# A nanobody against a Sphingomonas CRP/FNR family regulator

This site on a CRP/FNR family transcriptional regulator from Sphingomonas poses a mixed chemical problem. Arginines, acidic side chains and exposed backbone lie beside small nonpolar patches, so a binder has to cover the greasy surface without stranding the polar groups around it. A structure prediction model generates every structure and binding outcome described here; none is measured.

Target sequence: MPSDLPPRCAACAARGMALCDGLRGAALAALHDIGRRRRLSAGQAFGWSGDPASHCANLVSGVLKVSRVEADGGVQIVGLLYPGDFVGMLFAERSVDTIAALSDADLCVYPRVALEALLVRHPAAGRLLLRRTMATLGEVRRWMPMLARARAEARIAALLVDMARRGEVARDEAFHLPLSRAAMAEALGLAVETVSRHMTAFQQDGLIALSGLRGVRLLDPVRLAQIAG

Starting nanobody: QWQLVESGGGLVQAGGSLRLSCTASGFTFSDYNMGWYRQTAGNEREWVALITRSGSTYWADSVKGRFTISRDNAKNTVYLQMNSLKPEDTAVYYCTAYILLDSEEWGDEYWGQGTPVTVSS

Numbering runs sequentially along each chain and follows no antibody scheme. Edited residues always belong to the binder. Each design is made from the baseline, the best design so far, which is initially the starting nanobody.

## CDR2 and the acidic residues of CDR3

The first design combines p.Tyr58Ile and p.Asp102Tyr. Tyr58 in CDR2 rests against target helix residues Ile34, Ala114 and Ala117 and hydrogen-bonds to target Arg121, while Asp102 in CDR3 hydrogen-bonds to target His32. Carrying both edits, the binder is predicted to be greatly impaired relative to the baseline. No reliable pose emerges, and this pair alone cannot show which edit is responsible.

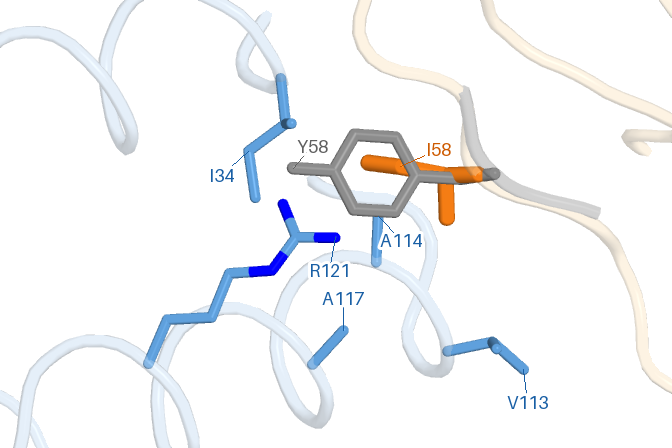
The p.Tyr58Ile edit on the baseline pose, with the old side chain gray, the new one orange, and target Ile34, Val113, Ala114, Ala117 and Arg121 blue. The close-ups each come from a single predicted structure, whose polar contacts are dashed; the discussion ignores those that don't recur across predictions.

The edit p.Glu109Asp shortens a CDR3 side chain that lies against target Arg36 and forms a salt bridge with it. If it goes ahead, the baseline is expected to be roughly matched, so it is not kept. Aspartate retains the bridge but loses the packing, and binder Glu104 leaves target Pro7. Charge may matter more than length here.

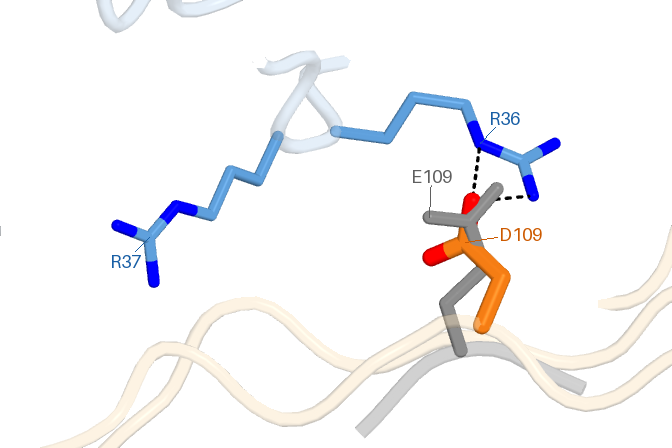
The p.Glu109Asp edit beside target Arg36 and Arg37.

With p.Glu104Asp, the same shortening applies to the CDR3 residue touching target loop residue Pro7. The model suggests that it leaves the binder holding on about as tightly. Aspartate still reaches that proline, so the extra methylene seems dispensable. The baseline stays.

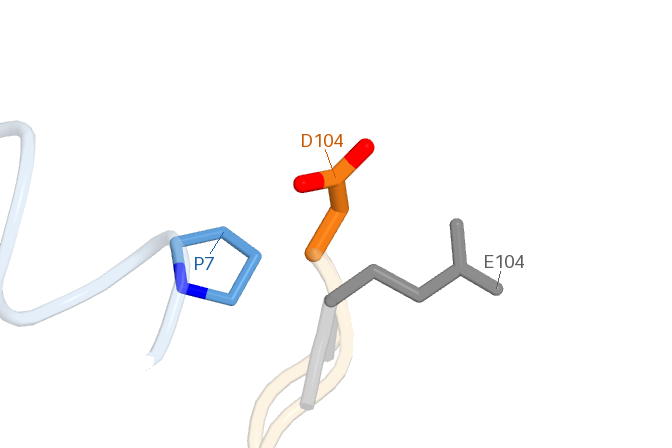
The p.Glu104Asp edit beside target Pro7.

Another design pairs p.Trp59Pro with p.Asp102Tyr. Trp59 in CDR2 only grazes target Val113, and Asp102 bonds to target His32. The substitutions reduce predicted affinity, and the binder cannot be placed with confidence. Proline may distort the backbone, or tyrosine may forfeit the histidine bond.

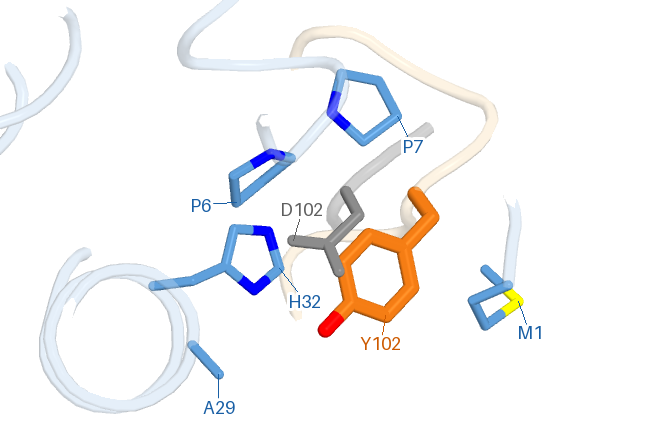
The p.Asp102Tyr edit near target Pro6, Pro7, Ala29 and His32.

The edits p.Arg53Tyr and p.Trp59Tyr alter CDR2's salt bridge to target Asp33 and its glancing contact with target Val113, respectively. Of the two, baseline and variant, the better predicted binder is the baseline by far. There is no dependable pose, but tyrosine cannot supply arginine's positive charge, which is a plausible cause.

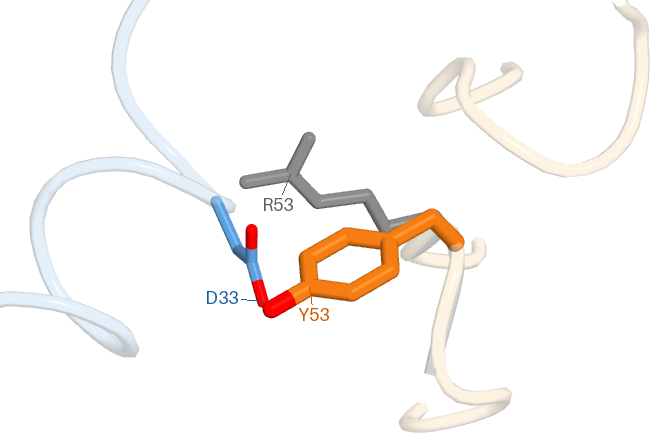
The p.Arg53Tyr edit on the baseline pose, with target Asp33.

## The surface around target Asp33 and Ile34

Next come p.Tyr58Trp and p.Tyr98Ser. Tyr58 covers the helical patch around target Ile34, while Tyr98 in CDR3 hydrogen-bonds to the backbone of target Asp33 and leans on target Arg36. Once both are introduced, the binder becomes much weaker in the model, with no settled pose. Crowding at one position or lost contact at the other could be responsible.

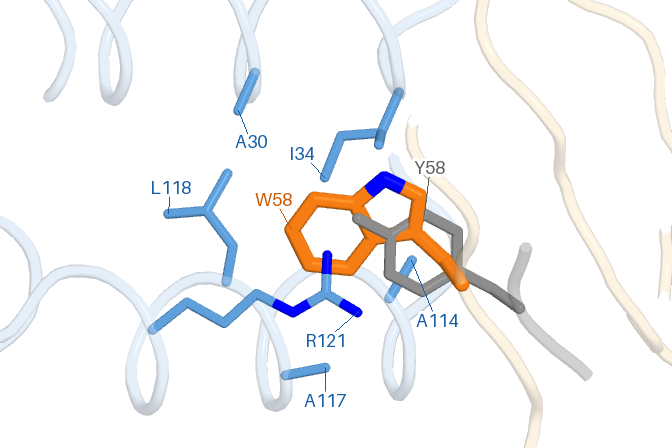
The p.Tyr58Trp edit among target Ile34, Ala114, Ala117 and Arg121.

Alone, p.Tyr58Ile replaces the ring on that patch and the hydroxyl available to target Arg121. Carrying it, the binder is severely impaired in predicted binding compared with the baseline. Its new contacts are uncertain, but a short, branched side chain probably cannot reproduce tyrosine's flat face and polar tip.

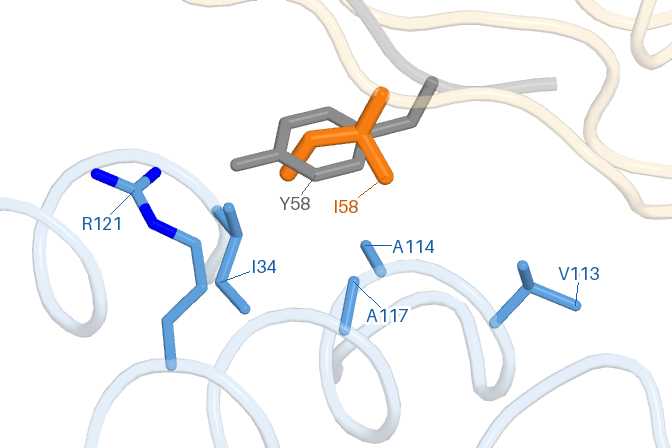
The p.Tyr58Ile edit with target Ile34, Val113, Ala114, Ala117 and Arg121.

In CDR1, p.Asn33Arg changes a residue that sits against target Asp33 and hydrogen-bonds to its backbone. If it goes ahead, the baseline is expected to be much the better binder. No trustworthy pose results. Despite its complementary charge, arginine may be too long for such a close backbone contact.

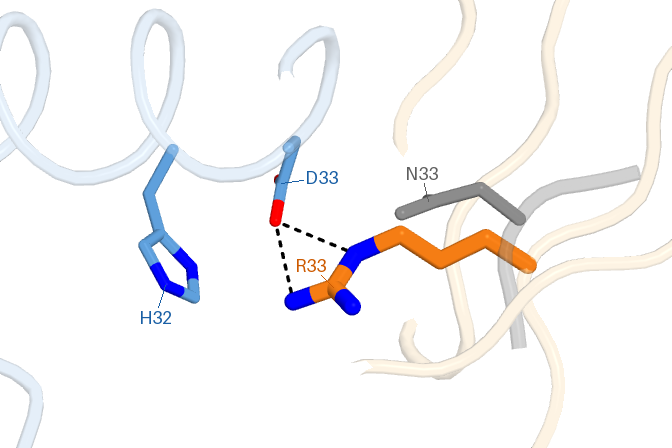
The p.Asn33Arg edit near target His32 and Asp33.

The pair p.Tyr98Trp and p.Glu109Pro changes two neighbours of target Arg36, the tyrosine that rests on it and the glutamate that pairs with its charge. Probably, on the model's evidence, this leaves the binder attached far less tightly. The pose is unresolved; a bulkier ring, a missing charge and a constrained backbone are all possible causes.

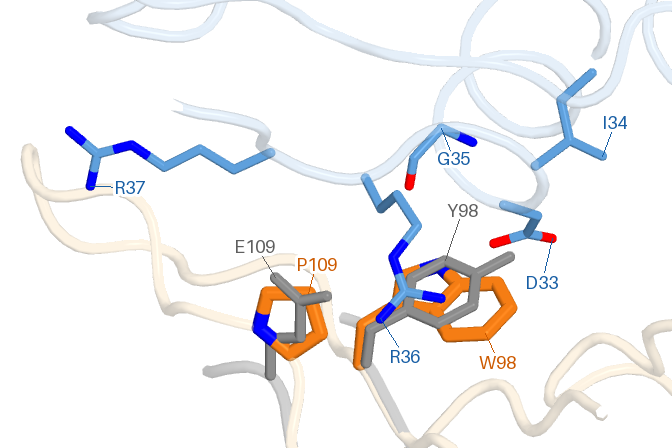
The p.Tyr98Trp and p.Glu109Pro edits on the baseline pose, with target Asp33 through Arg37.

## Target Asp33 and the N-terminal segment

One design joins p.Arg53Asn to p.Ser103Tyr. Arg53 pairs with target Asp33, and Ser103 in CDR3 brushes target Pro6 and Pro7. The substitutions sharply reduce computed affinity and give no reliable placement. The lost charge, the added bulk or both may contribute.

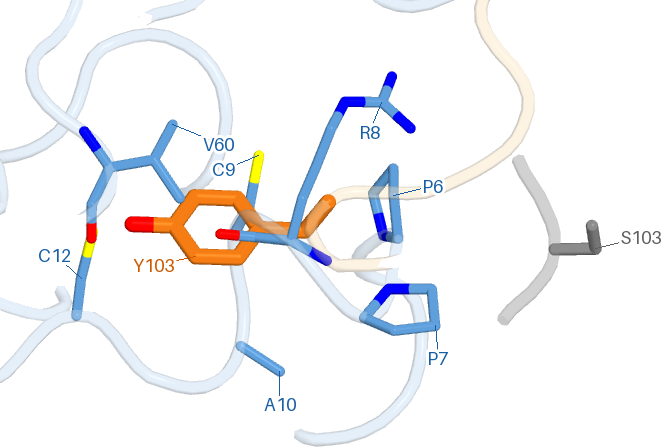
The p.Ser103Tyr edit on the baseline pose, near target Pro6, Pro7, Arg8 and Cys9.

The edit p.Glu105Gln neutralizes a CDR3 residue that scarcely meets target Arg8. Between baseline and variant, neither is clearly the better predicted binder. Glutamine skims target Arg37, binder Leu100 gains contact with target Arg36, and binder Glu104 loses target Pro7. This peripheral charge seems to contribute little, and the edit is not kept.

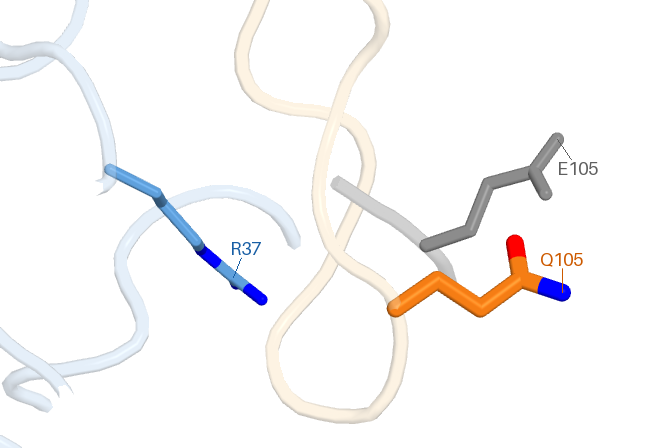
The p.Glu105Gln edit beside target Arg37.

## From target Asp33 into the Arg36 strand

Together, p.Arg53Gln and p.Tyr98Arg replace the residues bonding to the side chain and backbone of target Asp33. Once they are introduced, the nanobody becomes a far weaker predicted binder, without a credible pose. Glutamine cannot form the salt bridge, and the new arginine may repel target Arg36.

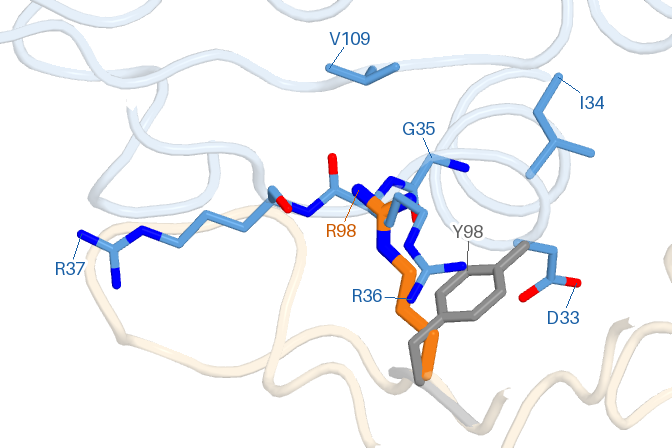
The p.Tyr98Arg edit on the baseline pose, with target Asp33 through Arg37 and Val109.

By itself, p.Tyr98Ser puts a small side chain where tyrosine spans target Asp33 and Arg36. Carrying it, the binder is heavily impaired relative to the baseline in the prediction. Contacts cannot be assigned, but serine is probably too short to engage the strand, even though it has a hydroxyl.

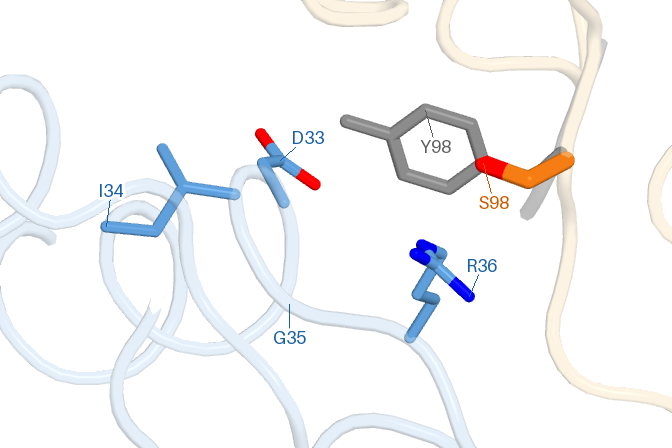
The p.Tyr98Ser edit with target Asp33, Ile34, Gly35 and Arg36.

The single edit p.Arg53Asn changes the salt-bridge partner of target Asp33. If it goes ahead, the baseline is predicted to be far superior. No firm pose appears. This edit suffices for a large loss without p.Ser103Tyr, suggesting that this baseline depends on arginine's charge or reach.

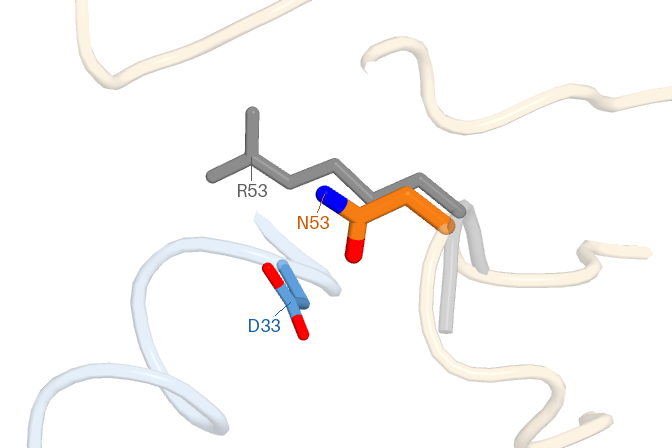
The p.Arg53Asn edit beside target Asp33.

The edit p.Tyr98Phe removes the hydroxyl that bonds to the backbone of target Asp33 and keeps the ring lying on target Arg36. By the model's account, it leaves the binder gripping the target more tightly, and it becomes the baseline. Phe98 nestles against target Ile34, Gly35 and Arg36, perhaps because the ring settles more freely without a hydroxyl to satisfy.

Elsewhere, the backbone of binder Thr57 gains a hydrogen bond to target Arg121, and binder Trp47 moves from target Val113 to Ala114. Binder Asp61 trades its salt bridge with target Arg112 for contact with target Val113.

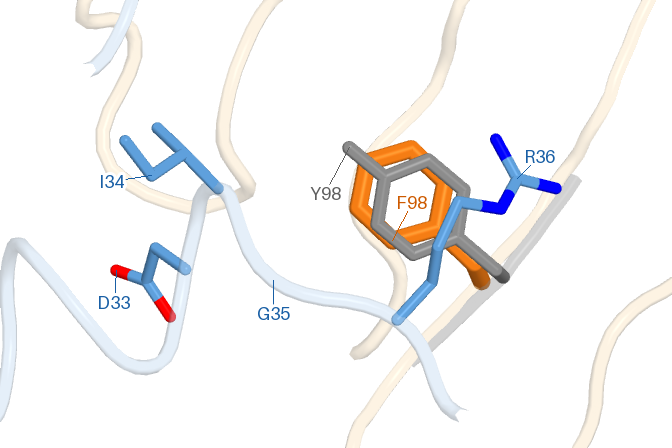
The p.Tyr98Phe edit with target Asp33, Ile34, Gly35 and Arg36.

On this Phe98 baseline, p.Leu100His accompanies p.Glu109Asp. Leu100 in CDR3 contacts target His32, Gly35, Arg36 and Arg37, and Glu109 pairs with target Arg36. The substitutions greatly reduce modelled affinity and leave the pose uncertain, so neither is kept. Since p.Glu109Asp is neutral in the starting nanobody, polar histidine in leucine's snug position is the likelier cause, though it is not tested alone.

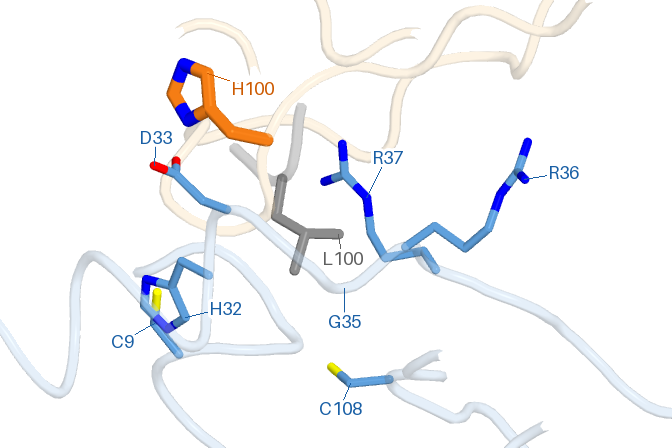
The p.Leu100His edit among target His32, Gly35, Arg36, Arg37 and Cys108.

The combination of p.Phe98Glu and p.Glu109Asp replaces the ring along target Ile34 to Arg36 and shortens the acid paired with that arginine. Of the two, baseline and variant, the better predicted binder is the variant, and both edits are kept. Glu98 and Asp109 each lie against target Arg36 and form a salt bridge with it.

The pose also shifts. Binder framework residues Tyr37 and Trp47 gain contact with target His55, and Trp47 meets target Ser54 while leaving target Ala114. Binder Asn33 and Leu50 lose their packing against target Asp33 and Ile34, respectively. Flanking the arginine with carboxylates plausibly explains the gain, but neither edit is isolated on this baseline.

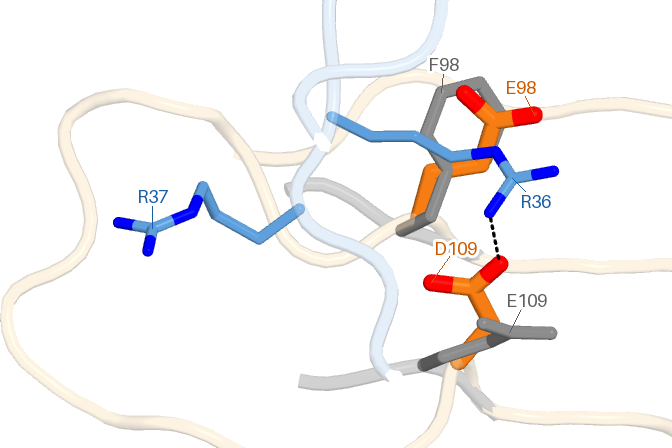
The p.Phe98Glu and p.Glu109Asp edits with target Arg36 and Arg37, the old binder laid onto the new pose.

## The whole interface

The best design overall carries p.Tyr98Glu and p.Glu109Asp relative to the start. It is predicted to bind far better than the starting nanobody, with moderate confidence in the modelled interface.

Final sequence: QWQLVESGGGLVQAGGSLRLSCTASGFTFSDYNMGWYRQTAGNEREWVALITRSGSTYWADSVKGRFTISRDNAKNTVYLQMNSLKPEDTAVYYCTAEILLDSEEWGDDYWGQGTPVTVSS

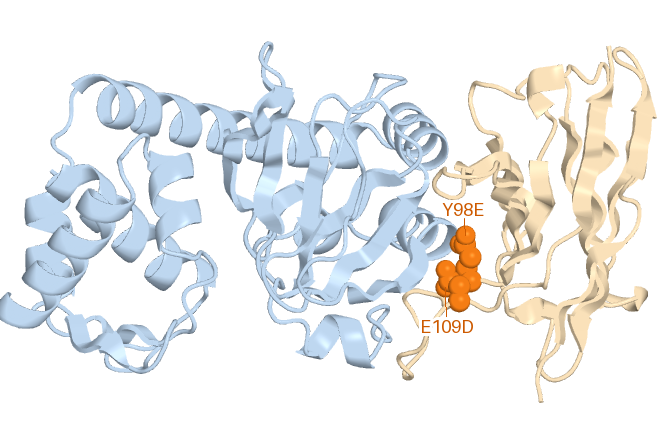
The final complex, with the target pale blue, the binder pale orange and side chains that differ from the start as orange spheres.

The predictions favor a binder that engages target Arg36, with an acid at binder position 109 and a side chain at 98 that reaches the strand. Phenylalanine serves there, and glutamate alongside Asp109 serves better. They also favor binder Tyr58 on the helical patch around target Ile34 and Ala114, and compact binder Asn33 at the backbone of target Asp33. Binder Arg53 matters in the starting pose, although binder Thr52 and Ser54 hydrogen-bond to that aspartate in the final one.

Binder positions 104 and 105 tolerate conservative edits with no predicted gain. The clearest things to avoid in the binder are arginine at 33, asparagine at 53, isoleucine at 58 and serine at 98. Proline at 59 or 109, tryptophan or arginine at 98, histidine at 100 and tyrosine at 102 are also suspect, though the evidence against them comes only from paired edits.